Scientist: The target is a Rhizobiaceae protein containing a response regulator receiver domain, and the binder is a 70-residue minibinder.

Target: MNQKVLIVEDEFLIALDLEATVQAMGMEVTGLAANKEQALRLAPTADVAFVDVNLSDGATGPEIGRRLAQDHGIAVVFMTGNPDMVAGGIEGTLGVVKKPVKPSVVEQSLRYAVARRNGALAAVPSQMLVFA

Starting binder: NEEEEEEEDERQAERAYDQVEEMFANADENGESEASVKARFKRAVDRLEKKRPKSKLVKIFKKIYKELFQ

Predicted complex (target, then binder):
């Protein structure tokens, strides 16, 4: 089953690098969003999302992720330089990985997110802090 | 729309060097070779060029890429 990935990241160079990694593992990227407005516009097309906690319009990533999960059923994984800021968890979302995110961690995180969407068991990536 | 893309490209261009510096610093932190991160950077710029071939941002990233190899 094809899973479509939304990347929410305000720095295009990083977003394009992530896109390349996602596509190399055979998944489709539905879009790149740099802010909340763009992310919510693309949300209906996505199954899984990588969301940067800090965006150019502030630390809006947690709200974006919550809305993606709650309103659209998207499996959301956050990325941040400081996971402690979201260690309490974001309602409806899966977890967080520390930036910089290696391609292997991207791959493991997406496989985990897909498994969680399908109700399957999956190994938690060692670098992901999973929310309850 | 072309106007929103141009405004976004200008915002990105203002931080272009910072983005590259962060990418390379992150690669160093992860133990990635300089040659490897340079290849990833080129790949990302090539992808941007395919999406937005006349973008100011593409021109700026290409300039930075050239500086890294000269």
């Amino acid at each position: 089953m094809n899973q479509k990935v939304l990347i929410v990241e305000d720095e295009f160079l990083i977003a394009l690098d992530l896109e390349a990694t996602v596509q190399a593992m055979g998944m489709e990227v539905t879009g790149l969003a740099a802010n909340k407005e763009q992310a919510l516009r693309l949300a209906p097309t996505a199954d899984v999302a990588f969301v940067d906690v800090n965006l150019s319009d502030g630390a809006t990533g947690p709200e974006i992720g919550r809305r993606l999960a709650q309103d659209h059923g998207i499996a959301v994984v956050f990325m941040t330089g400081n996971p402690d800021m979201v260690a309490g968890g974001i309602e409806g979302t899966l977890g967080v990985v520390k930036k910089p995110v290696k391609p292997s961690v991207v791959e493991q995180s997406l496989r985990y997110a897909v498994a969680r969407r399908n109700g399957a068991l999956a190994a938690v990536p060692s670098q992901m802090l999973v929310f309850a | 729309n072309e106007e929103e893309e141009e405004e976004e490209d200008e915002r990105q261009a203002e931080r272009a060097y910072d983005q590259v510096e962060e990418m390379f610093a992150n690669a160093d932190e992860n133990g990635e070779s300089e040659a490897s991160v340079k290849a990833r950077f080129k790949r990302a710029v090539d992808r941007l060029e395919k999406k937005r071939p006349k973008s100011k941002l593409v021109k700026i990233f290409k300039k930075i890429y050239k500086e890294l190899f000269q």

What is the site like?

Colleague: Target F12, L13 and L16 form a hydrophobic patch on a helix, bordered by acidic D10, E11, D17 and E19. The structures and binding effects all come from a model, with nothing measured in an assay. Each step makes swaps in the reference, the best binder so far.

Scientist: Take E8K, R43K, L48F and L57F. Binder E8 and, faintly, L57 touch target F12, R43 meets D17 and A20, and L48 meets L16. How does the variant stack up against the reference?

Colleague: Far behind in predicted binding. The binder sits differently, with F48 on target L13, I14 and D17, and F57 on D17 and A20. The rings may not fit the original arrangement.

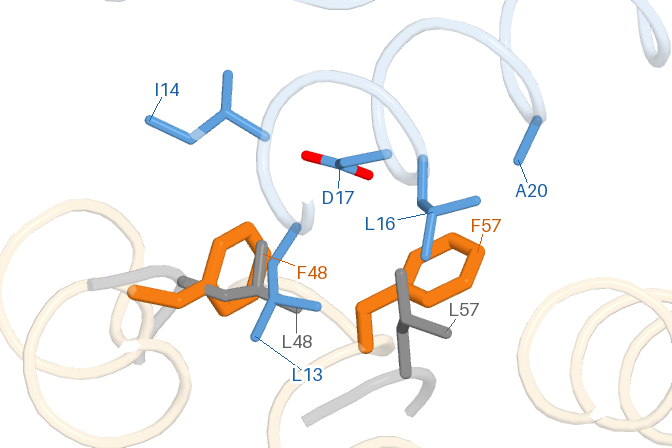
L48F and L57F near target L13, L16 and D17, with the old binder overlaid on the new pose, old side chains gray, new ones orange and target residues blue. Throughout, dashed lines are the polar contacts of just the one model drawn; the discussion ignores those that don't recur across predictions.

Scientist: Next are R15Y, E22R, E29Q and N30K. Binder R15 pairs with target E11, E22 lies near that same acid, E29 grazes P100, and N30 touches K102. Do these disrupt association?

Colleague: Yes, severely in the model, which finds no reliable pose. Losing R15's salt bridge may contribute, as may putting a lysine beside target K102.

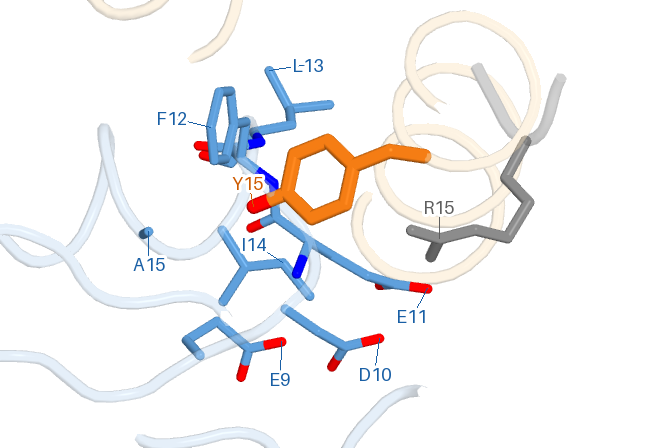
R15Y overlaid on the reference pose, near target D10, E11 and F12.

Scientist: Is D9E with K51Q worth pursuing? Binder D9 grazes target F12, while K51 lies against L16 and pairs with E19.

Colleague: No, it is predicted to bind worse. Binder E9 has no lasting contact and Q51 only brushes target E19, so the lost charge pair and packing probably matter here.

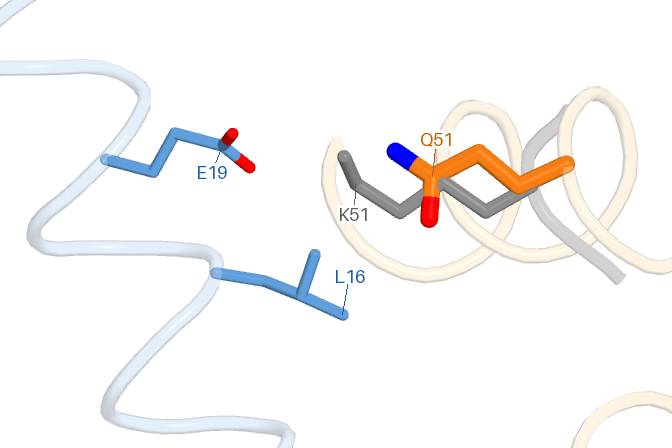
K51Q beside target L16 and E19.

Scientist: R52L and F61Y change residues resting on target F12 and L13, respectively. How do they compare?

Colleague: Far behind, by prediction, with no dependable placement. Burying tyrosine's hydroxyl could be costly, or the binder's loop may need its arginine.

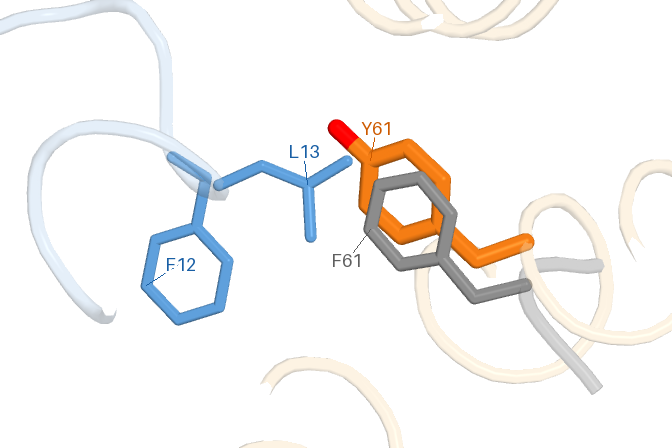
F61Y beside target F12 and L13.

Scientist: Now E8M, Q12L, R47M and F61P. Binder E8 touches target F12, Q12 hydrogen-bonds to the D10 and F12 backbone, R47 engages E19, A20 and Q23, and F61 touches L13. Is association disrupted?

Colleague: Yes, predicted binding falls sharply and the pose is uncertain. Proline probably distorts the binder's fourth helix, and methionine cannot replace arginine's salt bridge.

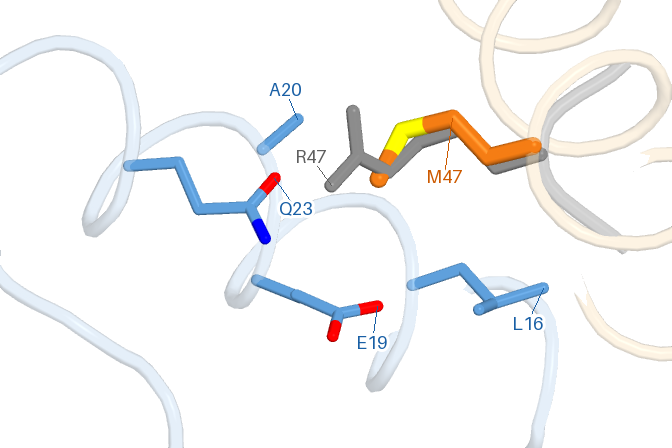
R47M among target L16, E19, A20 and Q23.

Scientist: Are E22D, R40E, K51V and R52Q worth pursuing? Binder E22 is near target E11, R40 and K51 pair with D17 and E19, and R52 touches F12.

Colleague: No, expect much weaker binding, with no clear pose. Removing positive charges and adding an acid plausibly suits this acidic surface poorly.

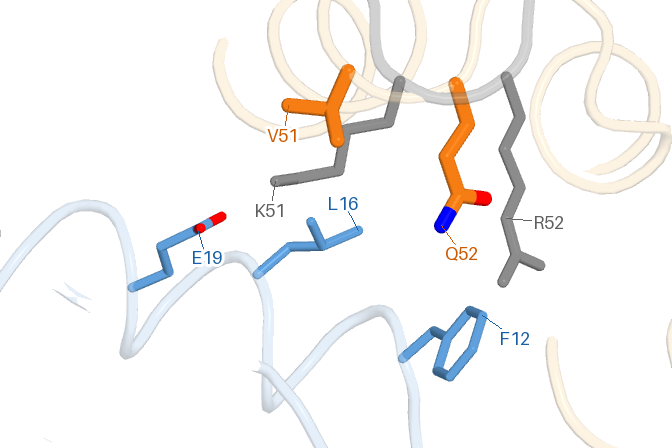
K51V and R52Q overlaid on the reference pose, near target F12, L16 and E19.

Scientist: Consider D9E, Q12M, E29N and R52V. Binder D9, Q12 and R52 gather around target F12, and E29 grazes P100. Where does this variant stand?

Colleague: Far behind the reference in the model, without a trustworthy pose. Disturbing several neighbours of target F12 together may be the cause.

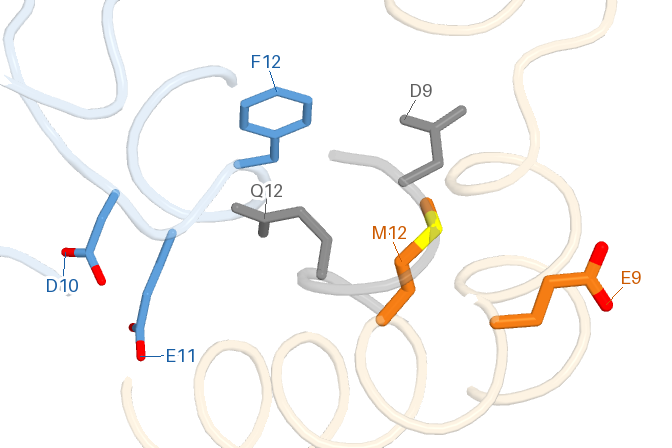
Q12M and D9E overlaid on the reference pose, near target D10, E11 and F12.

Scientist: Do E8Q, V20E, R40K and R47N disrupt association? The old residues meet target F12, L13, D17 and E19, respectively.

Colleague: Yes, the predicted loss is large. Binder K40 keeps the salt bridge to target D17 and Q8 hydrogen-bonds to Q38, but N47 loses E19 and E20 hardly reaches L13. An acid is probably unwelcome beside that leucine.

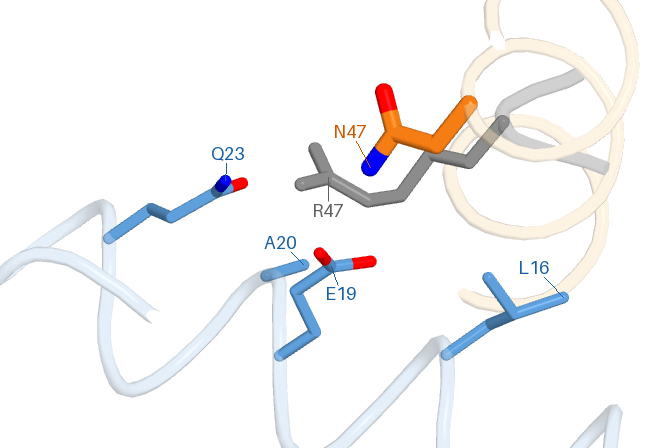
R47N near target E19, A20 and Q23.

Scientist: Is M23F with F61W worth pursuing? Both old residues lie against target L13, and M23 also touches D17.

Colleague: Yes, it is predicted to bind better and becomes the reference. Binder F23 keeps methionine's partners, while W61 spans target F12, L13 and L16, although binder Q19 lets go of L13. The rings likely cover the patch more fully, but neither swap can be credited alone.

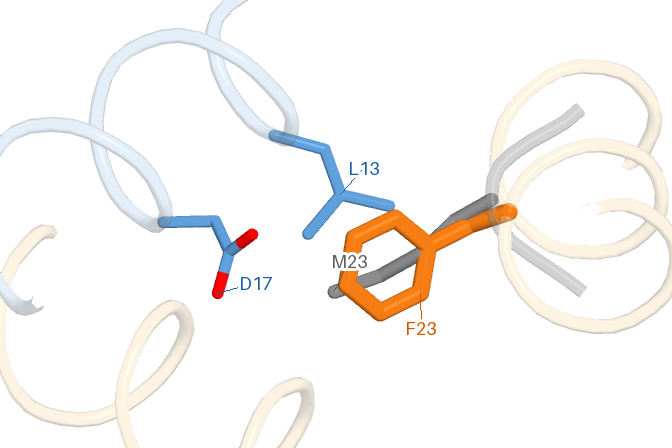
M23F beside target L13 and D17.

Scientist: Next come E8W, N30F, K51W and L57F. Binder E8 and L57 touch target F12, N30 touches K102, and K51 meets L16 and E19. How do they stack up?

Colleague: Far behind in computed binding. The pose shifts: binder W51 reaches target F12, L16 and L32 without the salt bridge, while W61 loses L16 and R47 loses A20 and Q23. The added bulk seems to displace existing contacts.

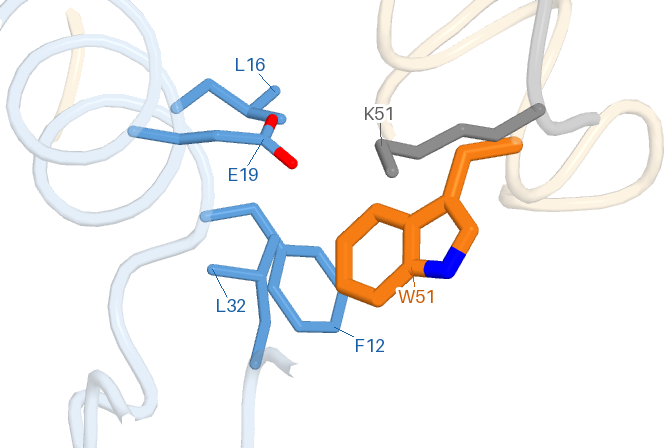
K51W among target F12, L16, E19 and L32.

Scientist: Do N30Q, F41L, R47S and R52L disrupt association? The old residues contact target K102, L13, E19 and F12, in that order.

Colleague: Yes, heavily, according to the model, which cannot place the binder with confidence. Shorter side chains may sacrifice both the packing on target L13 and the pairing with E19.

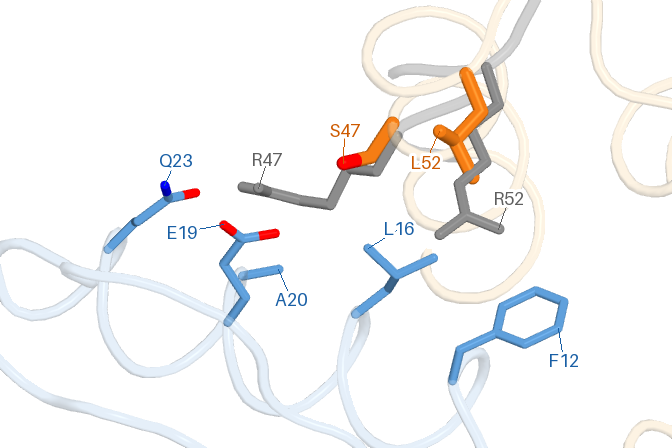
R47S and R52L near target F12, E19 and Q23.

Scientist: Are Q12E, A44I, L48W and L57W worth pursuing? Binder Q12 and L57 contact target F12, A44 skims L13 and L16, and L48 rests on L16.

Colleague: No, predicted binding is far worse. Binder I44 reaches target L13, L16 and D17, and both tryptophans touch F12, but binder E12 disengages and R47 loses target E19. Crowding, or another acid near target D10, may outweigh the added packing.

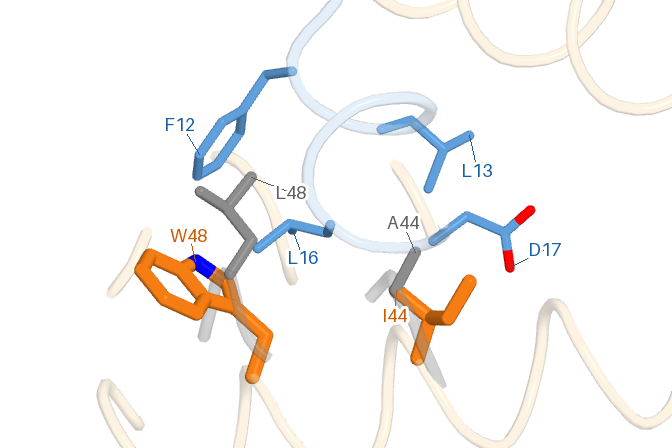
A44I and L48W near target F12, L13, L16 and D17.

Scientist: Take E8D, F23Y, R40W and R52G. Binder E8 and R52 touch target F12, F23 covers L13 and D17, and R40 pairs with D17. How does this compare?

Colleague: It is predicted to trail far behind, with its pose unresolved. Tryptophan cannot form the salt bridge, and glycine may loosen the binder's loop.

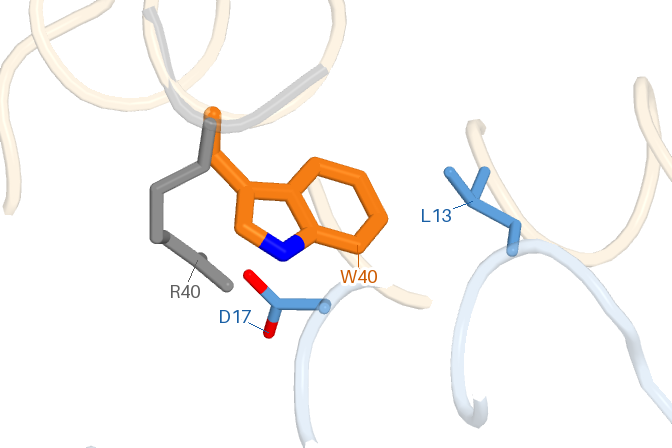
R40W overlaid on the reference pose, beside target L13 and D17.

Scientist: Do E8Y, R43S, A44E and L48E disrupt association? Binder E8 touches target F12, R43 touches A20, and A44 and L48 face L16.

Colleague: Yes, greatly in the prediction, and no convincing pose emerges. The glutamates would face hydrophobic surface flanked by acids, likely paying for both burial and repulsion.

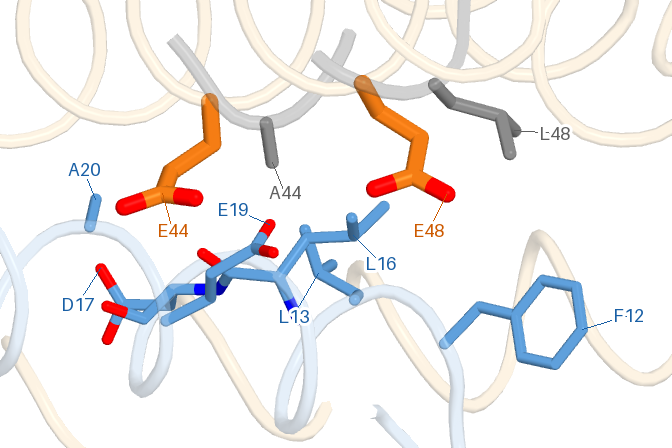
L48E and A44E overlaid on the reference pose, near target L13, L16, D17 and E19.

Scientist: Are E5D, E14P, Q19S and E22K worth pursuing? Binder E5 and E14 have no stable target partner, Q19 touches target E11, and E22 sits near that acid.

Colleague: Yes, modelled binding improves, making this the reference. Binder S19 hydrogen-bonds to target E11 and R15 gains a salt bridge to D10, though L57 loses F12. Binder D5, P14 and K22 make no lasting contact. Relieving repulsion at position 22 may help, although the earlier set containing E22R fares badly.

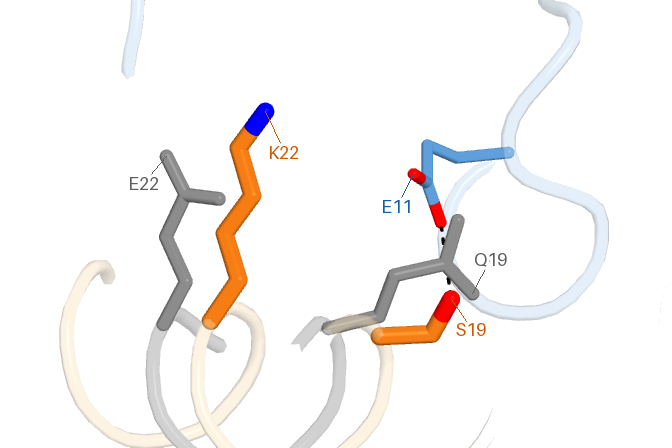
Q19S and E22K beside target E11.

Scientist: Now Q12N, A44L, K59A and F69L. Binder Q12 bonds to the backbone of target D10 and F12, A44 skims L13, L16 and D17, and K59 and F69 lack regular target contacts. Where does this stand?

Colleague: Ahead in predicted binding, so it becomes the reference. Binder L44 settles against target L13, L16 and D17, K22 reaches I14, and L57 regains F12. Binder N12 touches target F12 without the backbone bonds, and R15 loses D10. Leucine plausibly fills a gap, though the A44I variant suggests that filling it cannot offset every other change.

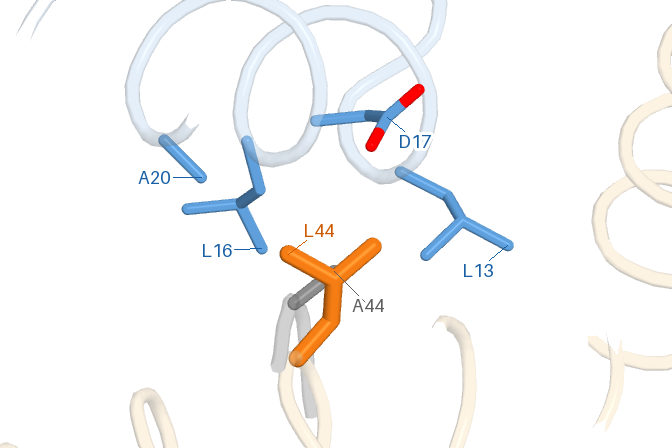
A44L among target L13, L16, D17 and A20.

Scientist: Do E4R, E8D, L48A and L57K disrupt association? Binder E4 pairs with target R41, and the others touch F12.

Colleague: Yes, computed binding drops steeply. Binder A48 still touches target F12, but R4, D8 and K57 disengage, and W61 loses L16. Binder K51 gains target F12 and L16, apparently too little to replace the lost packing and salt bridge.

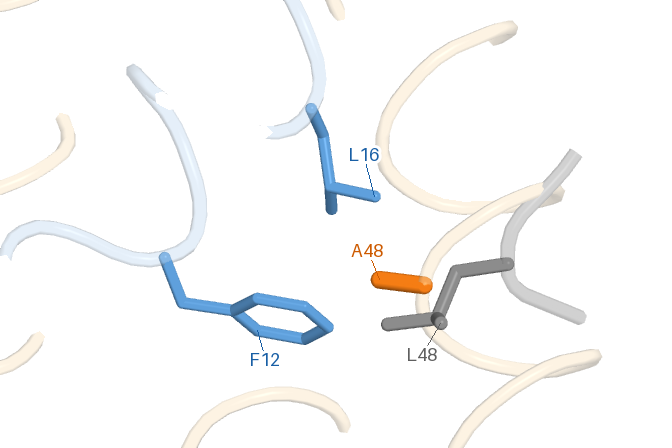
L48A beside target F12 and L16.

Scientist: Are R11L, F23Q, R47K and R52L worth pursuing? Binder R11 and R52 graze target Q38 and F12, F23 covers L13 and D17, and R47 meets A20 and Q23.

Colleague: No, much poorer binding is expected, and the pose is doubtful. Polar glutamine is probably a poor substitute for a ring against target L13.

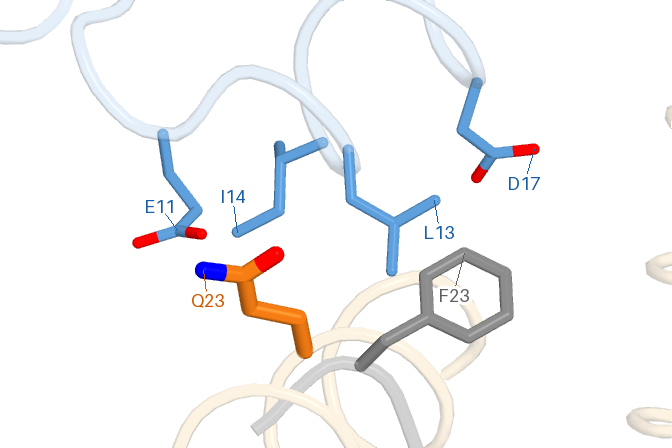
F23Q overlaid on the reference pose, near target L13, I14 and D17.

Scientist: F23W and L44A change residues that both touch target L13 and D17, with L44 also on L16. How does the pair stack up?

Colleague: Far behind, the model predicts. Binder W23 keeps the same partners, but A44 only brushes target L13, and K22 loses I14. Salt bridges to target D10 and E19 return without rescuing it. A reopened gap, an oversized ring or both could be responsible.

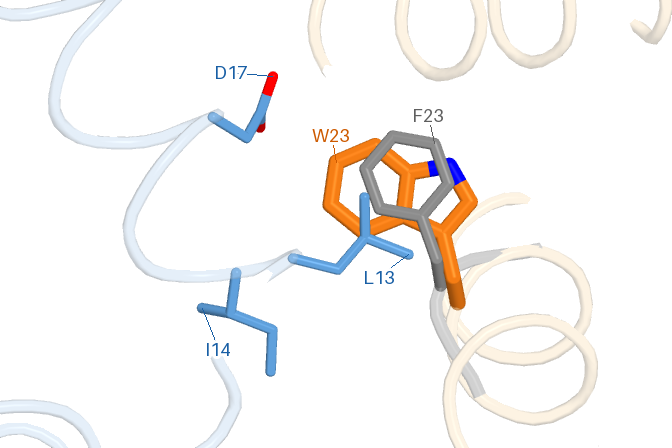
F23W beside target L13, I14 and D17.

Scientist: Which design is best overall?

Colleague: The one carrying M23F and F61W, then E5D, E14P, Q19S and E22K, then Q12N, A44L, K59A and F69L. It is predicted to bind far better than the start, with a confidently modelled interface.

Final binder: NEEEDEEEDERNAPRAYDSVEKFFANADENGESEASVKARFKRLVDRLEKKRPKSKLVAIWKKIYKELLQ

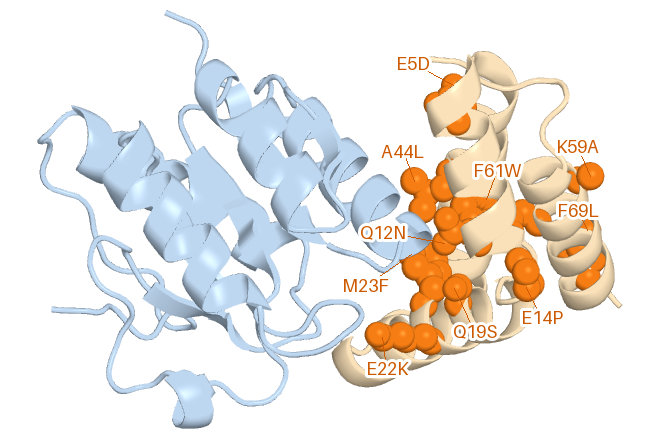
The final complex, with the target pale blue, the binder pale orange and side chains that differ from the start as orange spheres.

Scientist: What does this target want from a binder?

Colleague: The predictions favor closely fitted hydrophobic cover over target F12, L13 and L16: rings at binder F23, F41 and W61, with aliphatic V20, L44, L48 and L57. Around that, they favor complementary polar partners. Binder R15 and S19 meet target E11, binder R40 pairs with target D17, binder R47 hydrogen-bonds to target Q23, and binder E4 pairs with target R41.

They disfavor acids facing the patch, stripping positive charge from its rim, proline within the fourth helix, and several bulky additions around binder positions 48, 51 and 57. Every variant replacing binder R52 also lacks a reliable pose, which its modest contact does not explain. Since the swaps all come in groups, each position's preference remains an inference.